Engineer: The target is an Fe-S cluster protein from an unclassified Novosphingobium.

Target sequence: MLAAAMELTKYPWNEAYGLKGTARSRSCGSAIEICLSLDVDGNVSAIGLKPHACAVGQAAASIFAQGVVGLNRDQLRNARQSLATWLADGGFTPDWPGMALLEPAQKYPARHSAILLAWDAALDALSK

Starting minibinder: SPSPEDAAWMRRLLVIVGAMFIGRTEARGERVTRELAREHFEDLKRMNPEWAEVIEEFYQEFLGVVDELNQ

This is the structural model for those sequences.
């Protein structure tokens, strides 16, 4: 519990992270804003979060932030696809740090778009 | 009503939700108050109506955390 709280406090919003993206889920009314910075090789170096999401969506955003540093756009796109496939079809959970906490959410289809929000917002940020 | 297993799972998610609320509030330079917490968790119940009872129970425990932050 405390360890998860400390993990989360590492991702506060920071206006110095210059790439900004958003995503919305129409099915549950969730939304998220993300700010990112990249290193010289185009890999994510830092992230800040502003979620306005259901509980599942907020937890998914934290899990996203725990695994995203060091990844590039193509790796994020591939990870998003793997996550969407798992939500639709089940099977093995994606290889993403902390994803096991989200496993029970697969059986709640109304929450699936909220789970994807952080990945989608990050890809939106990287498209600019 | 959610099963005991699903309620326990939701409480694990709510720890993350509470921590994110604290972290974002402090990042804005604001103090976490009981009033801000009530607003946040009431909004969360509206977004998660099936979990409203679990969220309310968590919120009551979360107020202890808020009080400790303001000592």
């Amino acid at each position: 519990m405390l360890a998860a709280a400390m993990e989360l406090t590492k991702y506060p919003w920071n206006e110095a992270y210059g790439l900004k993206g958003t995503a919305r889920s129409r099915s549950c009314g969730s939304a998220i804003e993300i700010c990112l910075s990249l290193d010289v090789d185009g890999n994510v170096s830092a992230i800040g979060l502003k979620p306005h999401a259901c509980a599942v969506g907020q937890a998914a955003a934290s899990i996203f932030a725990q695994g995203v540093v060091g990844l590039n756009r193509d790796q994020l796109r591939n990870a998003r696809q793997s996550l969407a496939t798992w939500l639709a079809d089940g099977g093995f959970t994606p290889d993403w740090p902390g994803m096991a906490l989200l496993e029970p959410a697969q059986k709640y289809p109304a929450r699936h778009s909220a789970i994807l929000l952080a990945w989608d917002a990050a890809l939106d940020a990287l498209s600019k | 009503s959610p099963s005991p297993e699903d309620a326990a799972w939701m409480r694990r998610l709510l720890v993350i939700v509470g921590a994110m609320f604290i972290g974002r509030t402090e990042a804005r330079g604001e103090r976490v108050t009981r009033e801000l917490a009530r607003e946040h968790f009431e909004d969360l119940k509206r977004m998660n109506p099936e979990w409203a009872e679990v969220i309310e129970e968590f919120y009551q425990e979360f107020l202890g955390v808020v009080d400790e932050l303001n000592q």

Analyst: Every structure and binding outcome here is predicted by computation, not measured.

Engineer: Binder L13 sits against target V56, A59 and L101, and binder M47 against target S30, H52, A53 and C54. Binder A19 and A27 graze the surface. If I introduce L13F+A19Q+A27E+M47Y, does binding go down?

Analyst: Yes, predicted binding drops sharply. No reliable pose emerges to show which edit is responsible.

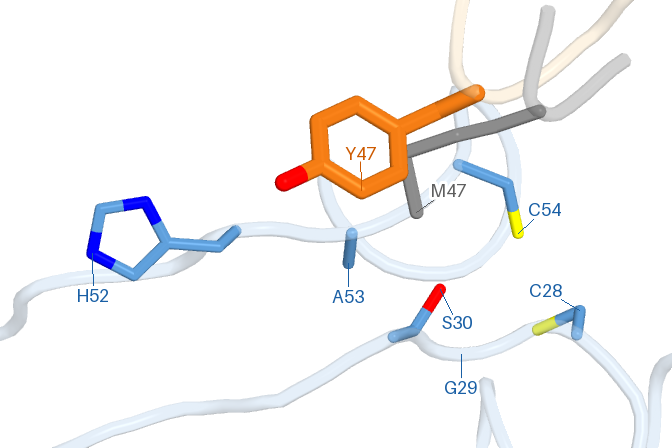
M47Y near target S30, H52 and C54, with the old side chain gray, the new one orange and target residues blue. Throughout, dashed lines are the polar contacts of just the one model drawn; some don't hold up in repeat predictions, and the text doesn't count them.

Engineer: In helix 1, binder V15 has no steady contact and R24 rests on target P51, while the binder's loop residue W51 brushes target Y108. Does V15A+R24Q+W51F improve recognition?

Analyst: Yes, predicted recognition improves, and this mutant becomes the reference for further edits. Q24 hydrogen-bonds to the backbone of target Y11 and L49, while A15 and F51 make only light contact. The amide may suit that backbone, but its effect isn't isolated.

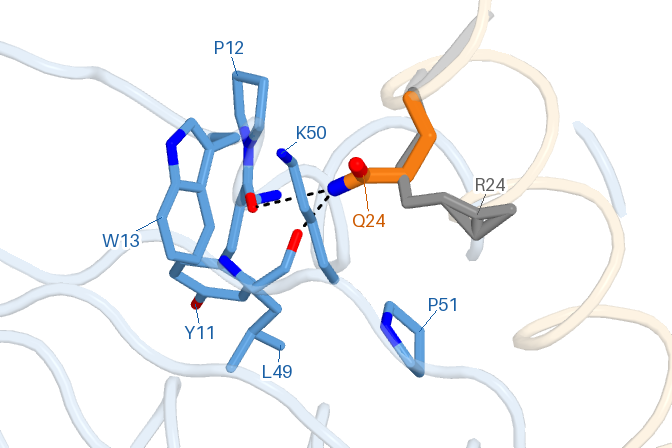
R24Q near target Y11, L49 and P51.

Engineer: Binder L13 meets target V56, A59 and L101, binder A19 now meets target M6, and binder A27 and F51 touch lightly. Does L13R+A19Q+A27R+F51Y gain or lose affinity?

Analyst: It loses much of its predicted affinity and has no dependable pose. Burying arginine's charge in a nonpolar patch is one plausible cause.

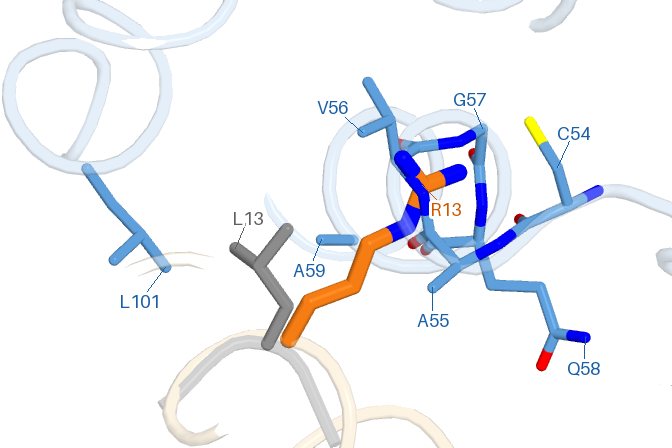
L13R, laid onto the earlier design's pose, near target V56, A59 and L101.

Engineer: Binder M47, in helix 2, lies against target S30, A53 and C54. With M47K alone, does binding go down?

Analyst: Yes, it drops in the prediction. K47 keeps target C54 and its own backbone hydrogen bond to target R111, but loses the other packing. Binder N48 also loses its bond to the backbone of target A55, which may add to the cost.

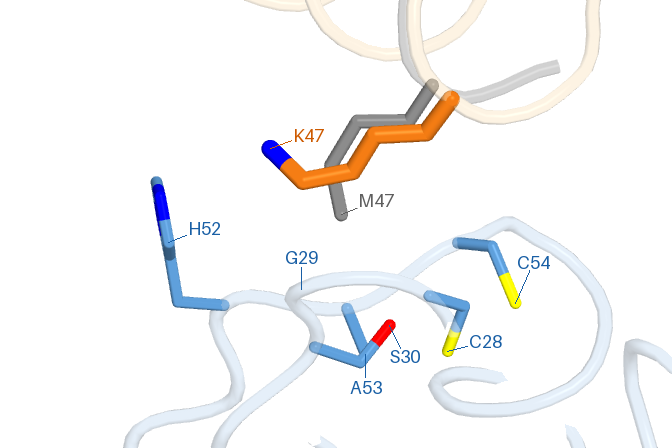
M47K near target S30, A53 and C54.

Engineer: Binder L44, in helix 2, covers target C54 and A55. Binder L14 and F62 skim target A55 and L2, respectively. Does L14F+L44M+F62Y improve recognition?

Analyst: No, modelled recognition worsens. F14 settles on target A55 and Y62 on target M6, but M44 makes only glancing contact and binder M47 loses its bond to target R111. Loosening around target C54 may outweigh the gains.

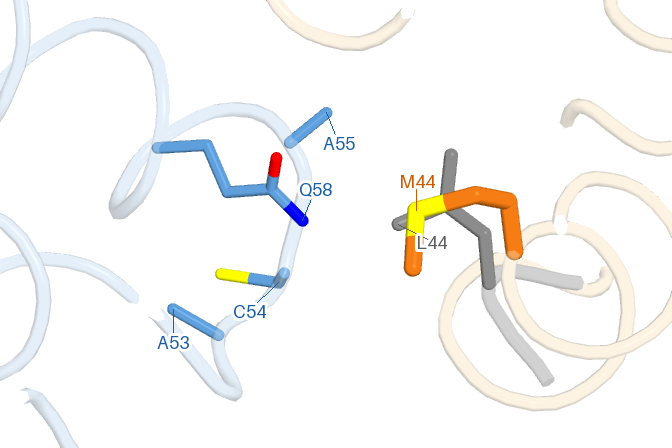
L44M near target A53, C54, A55 and Q58.

Engineer: Binder A15 brushes target L2 and A5, while binder A19 and I22 rest on target M6. Does A15L+A19E+I22V gain or lose affinity?

Analyst: Neither; predicted affinity is about the same, so the reference stays. L15 touches lightly, E19 still meets target M6, and V22 loses contact. This side of helix 1 seems tolerant.

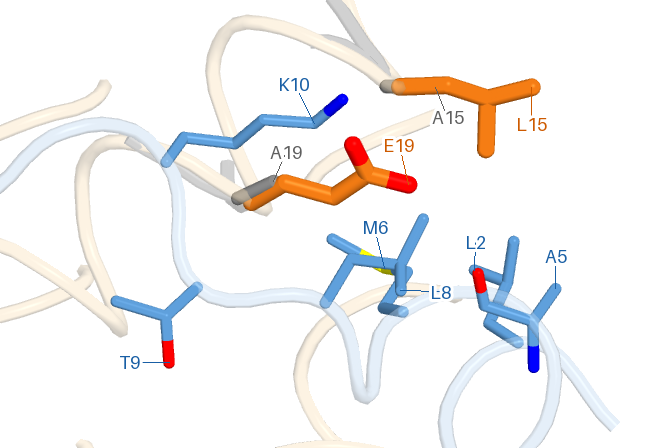
A19E and A15L near target L2, A5 and M6.

Engineer: Binder F62, in helix 3, only just reaches target L2. If I introduce F62D, does binding go down?

Analyst: Yes, computed binding drops. D62 has no steady contact, and binder A19 and L44 lose target M6 and C54, respectively. The ring may help hold the binder's helices in place.

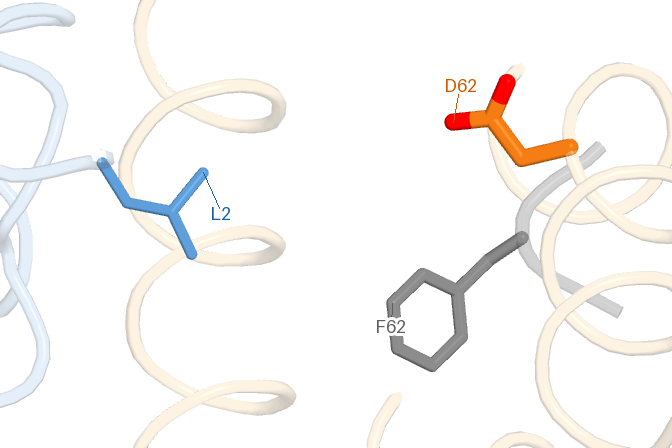
F62D near target L2.

Engineer: Binder F58, on the same helix, also grazes target L2. Does F58L improve recognition?

Analyst: No, predicted recognition worsens. L58 makes no lasting contact, and binder L44 comes off target C54 and A55. This ring, too, probably supports the interface from behind.

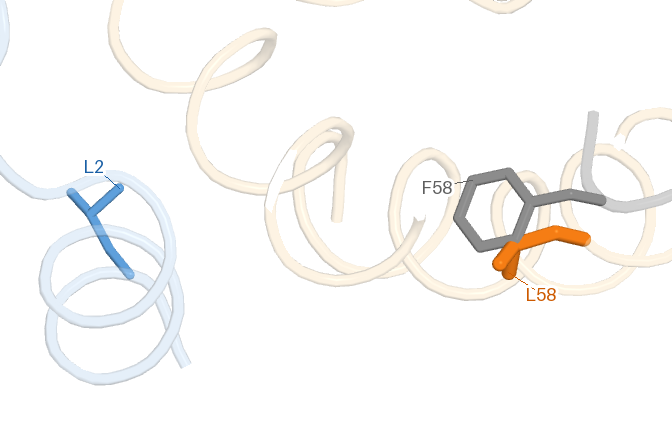
F58L near target L2.

Engineer: Binder V17 meets target A55 and Q58, binder V65 meets target L2, and binder L14 and F58 touch lightly. Does L14K+V17L+F58V+V65Y gain or lose affinity?

Analyst: It loses heavily in the prediction. K14 reaches target L2 and Y65 reaches target A3 and M6, but binder R12 and L13 lose target L101 and V56, respectively. Helix 1 may be sitting differently.

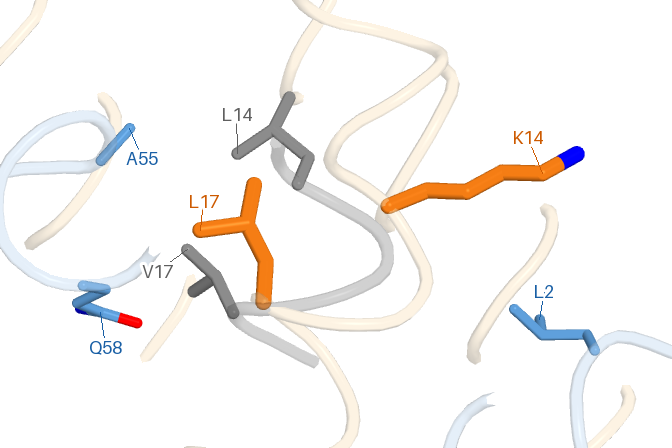
V17L and L14K near target L2, A55 and Q58.

Engineer: If I introduce only V17L, at that contact with target A55 and Q58, does binding go down?

Analyst: Yes, predicted binding drops steeply. L17 keeps both partners and adds target A59, while binder L44 loses target C54. The longer side chain may prop the surfaces apart.

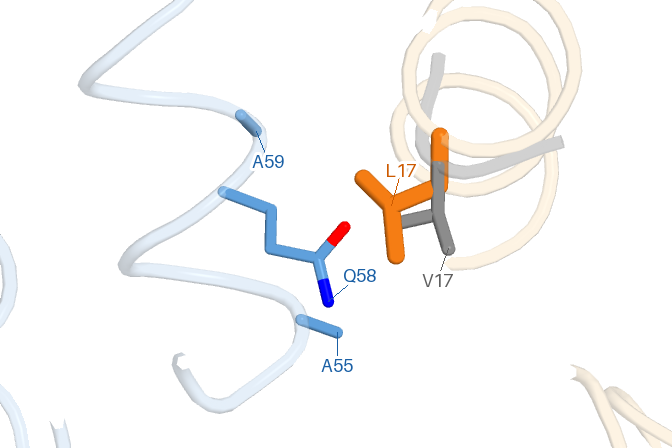
V17L near target A55, Q58 and A59.

Engineer: Binder W9 lies against target V56, P104, A105 and Y108 and hydrogen-bonds to the backbone of target L101. Changing it along with binder A15, V17 and M47, does W9V+A15W+V17N+M47Q improve recognition?

Analyst: No, modelled recognition is far worse, with no trustworthy pose. Valine can supply neither tryptophan's broad face nor its side-chain hydrogen bond, though any of these edits could contribute.

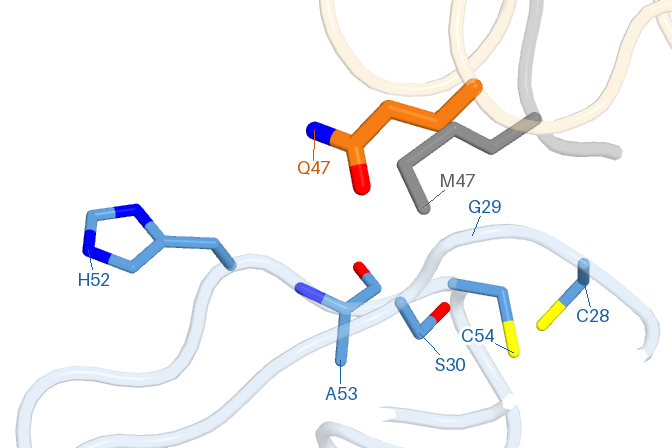
M47Q near target S30, A53 and C54.

Engineer: The binder's loop residue N48 touches target C54 and bonds to the backbone of target A55. Does N48T gain or lose affinity?

Analyst: It gains predicted affinity and becomes the reference. T48 only brushes target C54, A55 and R111, so the contacts don't explain the gain.

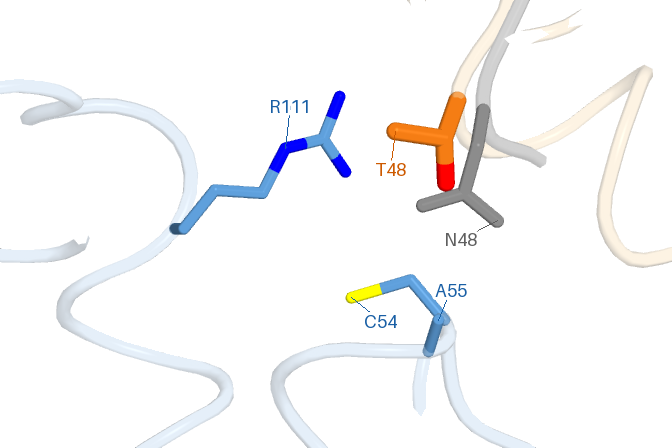
N48T near target C54, A55 and R111.

Engineer: Binder Q24 bonds to the backbone of target Y11 and L49, binder A15 grazes target L2, and binder E53 and E68 lack steady contacts. With A15T+Q24R+E53P+E68A, does binding go down?

Analyst: No, predicted binding holds about steady, and the reference stays. T15 rests on target L2, and R24 returns to target P51. The glutamine's hydrogen bonds therefore look replaceable, at least in this combination.

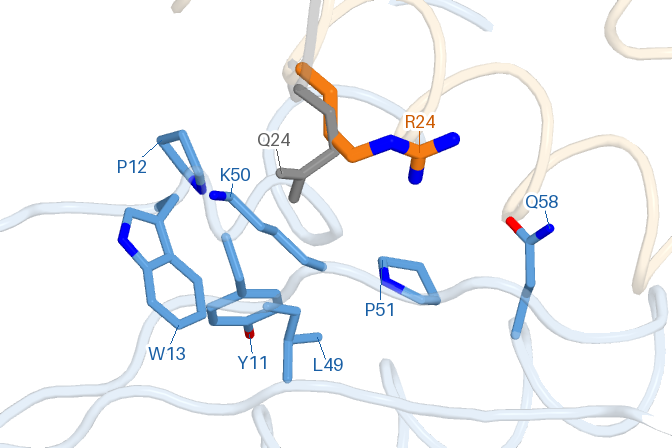
Q24R near target Y11, L49 and P51.

Engineer: Binder I22 meets target M6, and binder M47 meets target A53 and C54. Binder E26 and H40 skim target K10 and Q58, respectively. Does I22A+E26R+H40K+M47K improve recognition?

Analyst: Yes, predicted recognition improves, making this mutant the reference. A22 and R26 have little or no contact, K40 hydrogen-bonds to target Q58, and K47 lies along target H52, A53 and C54. Binder T48 gains a bond to the backbone of target A55, the link lost with M47K alone. Lysine's effect may thus depend on its neighbours, or the other edits may offset it.

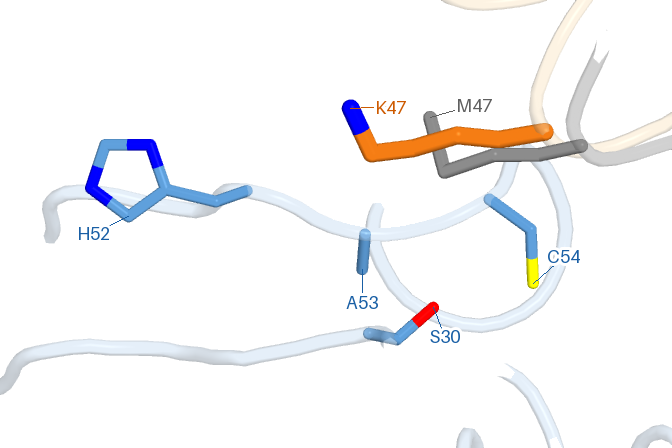
M47K near target H52, A53 and C54.

Engineer: Binder D6 forms a salt bridge with target K107 and a hydrogen bond to target Y108. Binder L13 fills its nonpolar patch, and binder M20 spans target K10, Q58 and S62. Does D6Y+L13I+M20I gain or lose affinity?

Analyst: It loses a great deal of computed affinity. Y6 rests on target P104 and Y108 without either polar bond, I13 trades target V56 for A55, and I20 shifts to target P51. The lost charge pair and altered side-chain shapes could both matter.

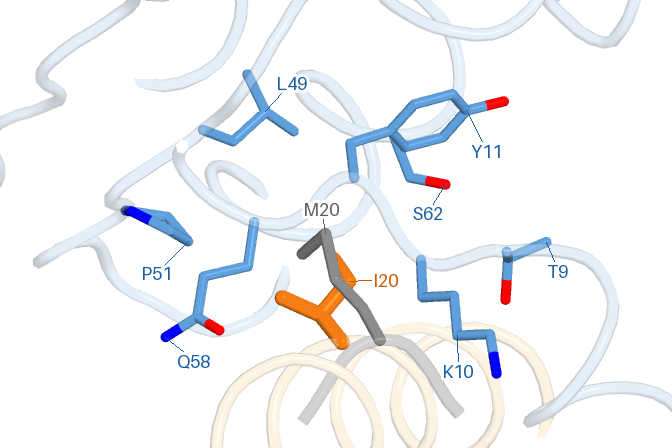
M20I near target K10, P51, Q58 and S62.

Engineer: Binder Q24, K40 and T48 all hydrogen-bond to the target, and binder L13 still meets target V56, A59 and L101. If I introduce L13F+Q24E+K40Y+T48Y, does binding go down?

Analyst: Yes, predicted binding falls sharply, leaving no reliable pose. The three rings may crowd the interface.

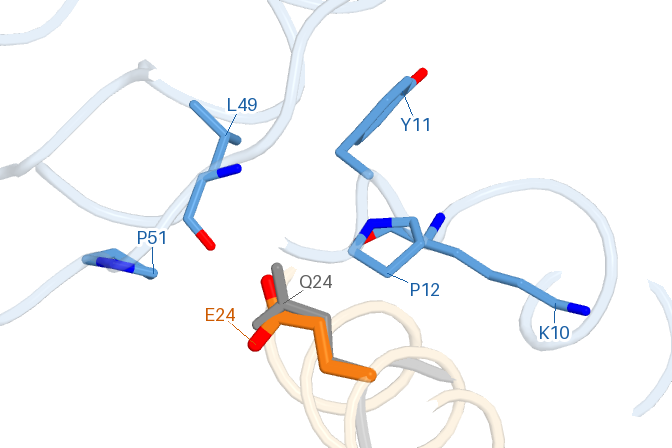
Q24E, laid onto the earlier design's pose, near target K10, Y11 and L49.

Engineer: Which design comes out best?

Analyst: The one carrying V15A+I22A+R24Q+E26R+H40K+M47K+N48T+W51F. Its modelled interface is confident, and it is predicted to bind far better than the start.

Final sequence: SPSPEDAAWMRRLLAIVGAMFAGQTRARGERVTRELAREKFEDLKRKTPEFAEVIEEFYQEFLGVVDELNQ

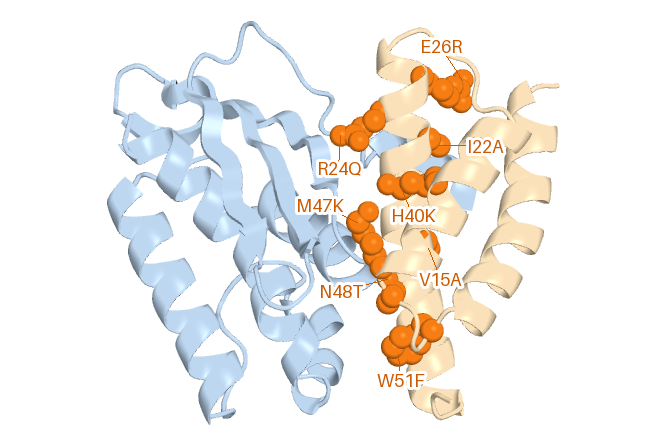
The final complex, with the target pale blue, the binder pale orange and side chains that differ from the start as orange spheres.

Engineer: What does this target want from a binder?

Analyst: Along binder helix 1, the predictions favor acidic D6 beside target K107, broad W9 against target P104 and Y108, leucine at 13 in the target's V56/A59/L101 patch, compact V17 and flexible M20. Of these, only position 17 is tested alone. Binder Q24 bonds to target backbone, though arginine also appears acceptable.

Around target H52 to Q58, they favor binder L44 for nonpolar packing and small, polar T48, with K40 and K47 supported only in combination. Binder F58 and F62 seem to brace that surface. They disfavor leucine at binder position 17 and removing either of those rings. Every mutant replacing binder L13 or W9 also fares far worse, although each carries other edits too.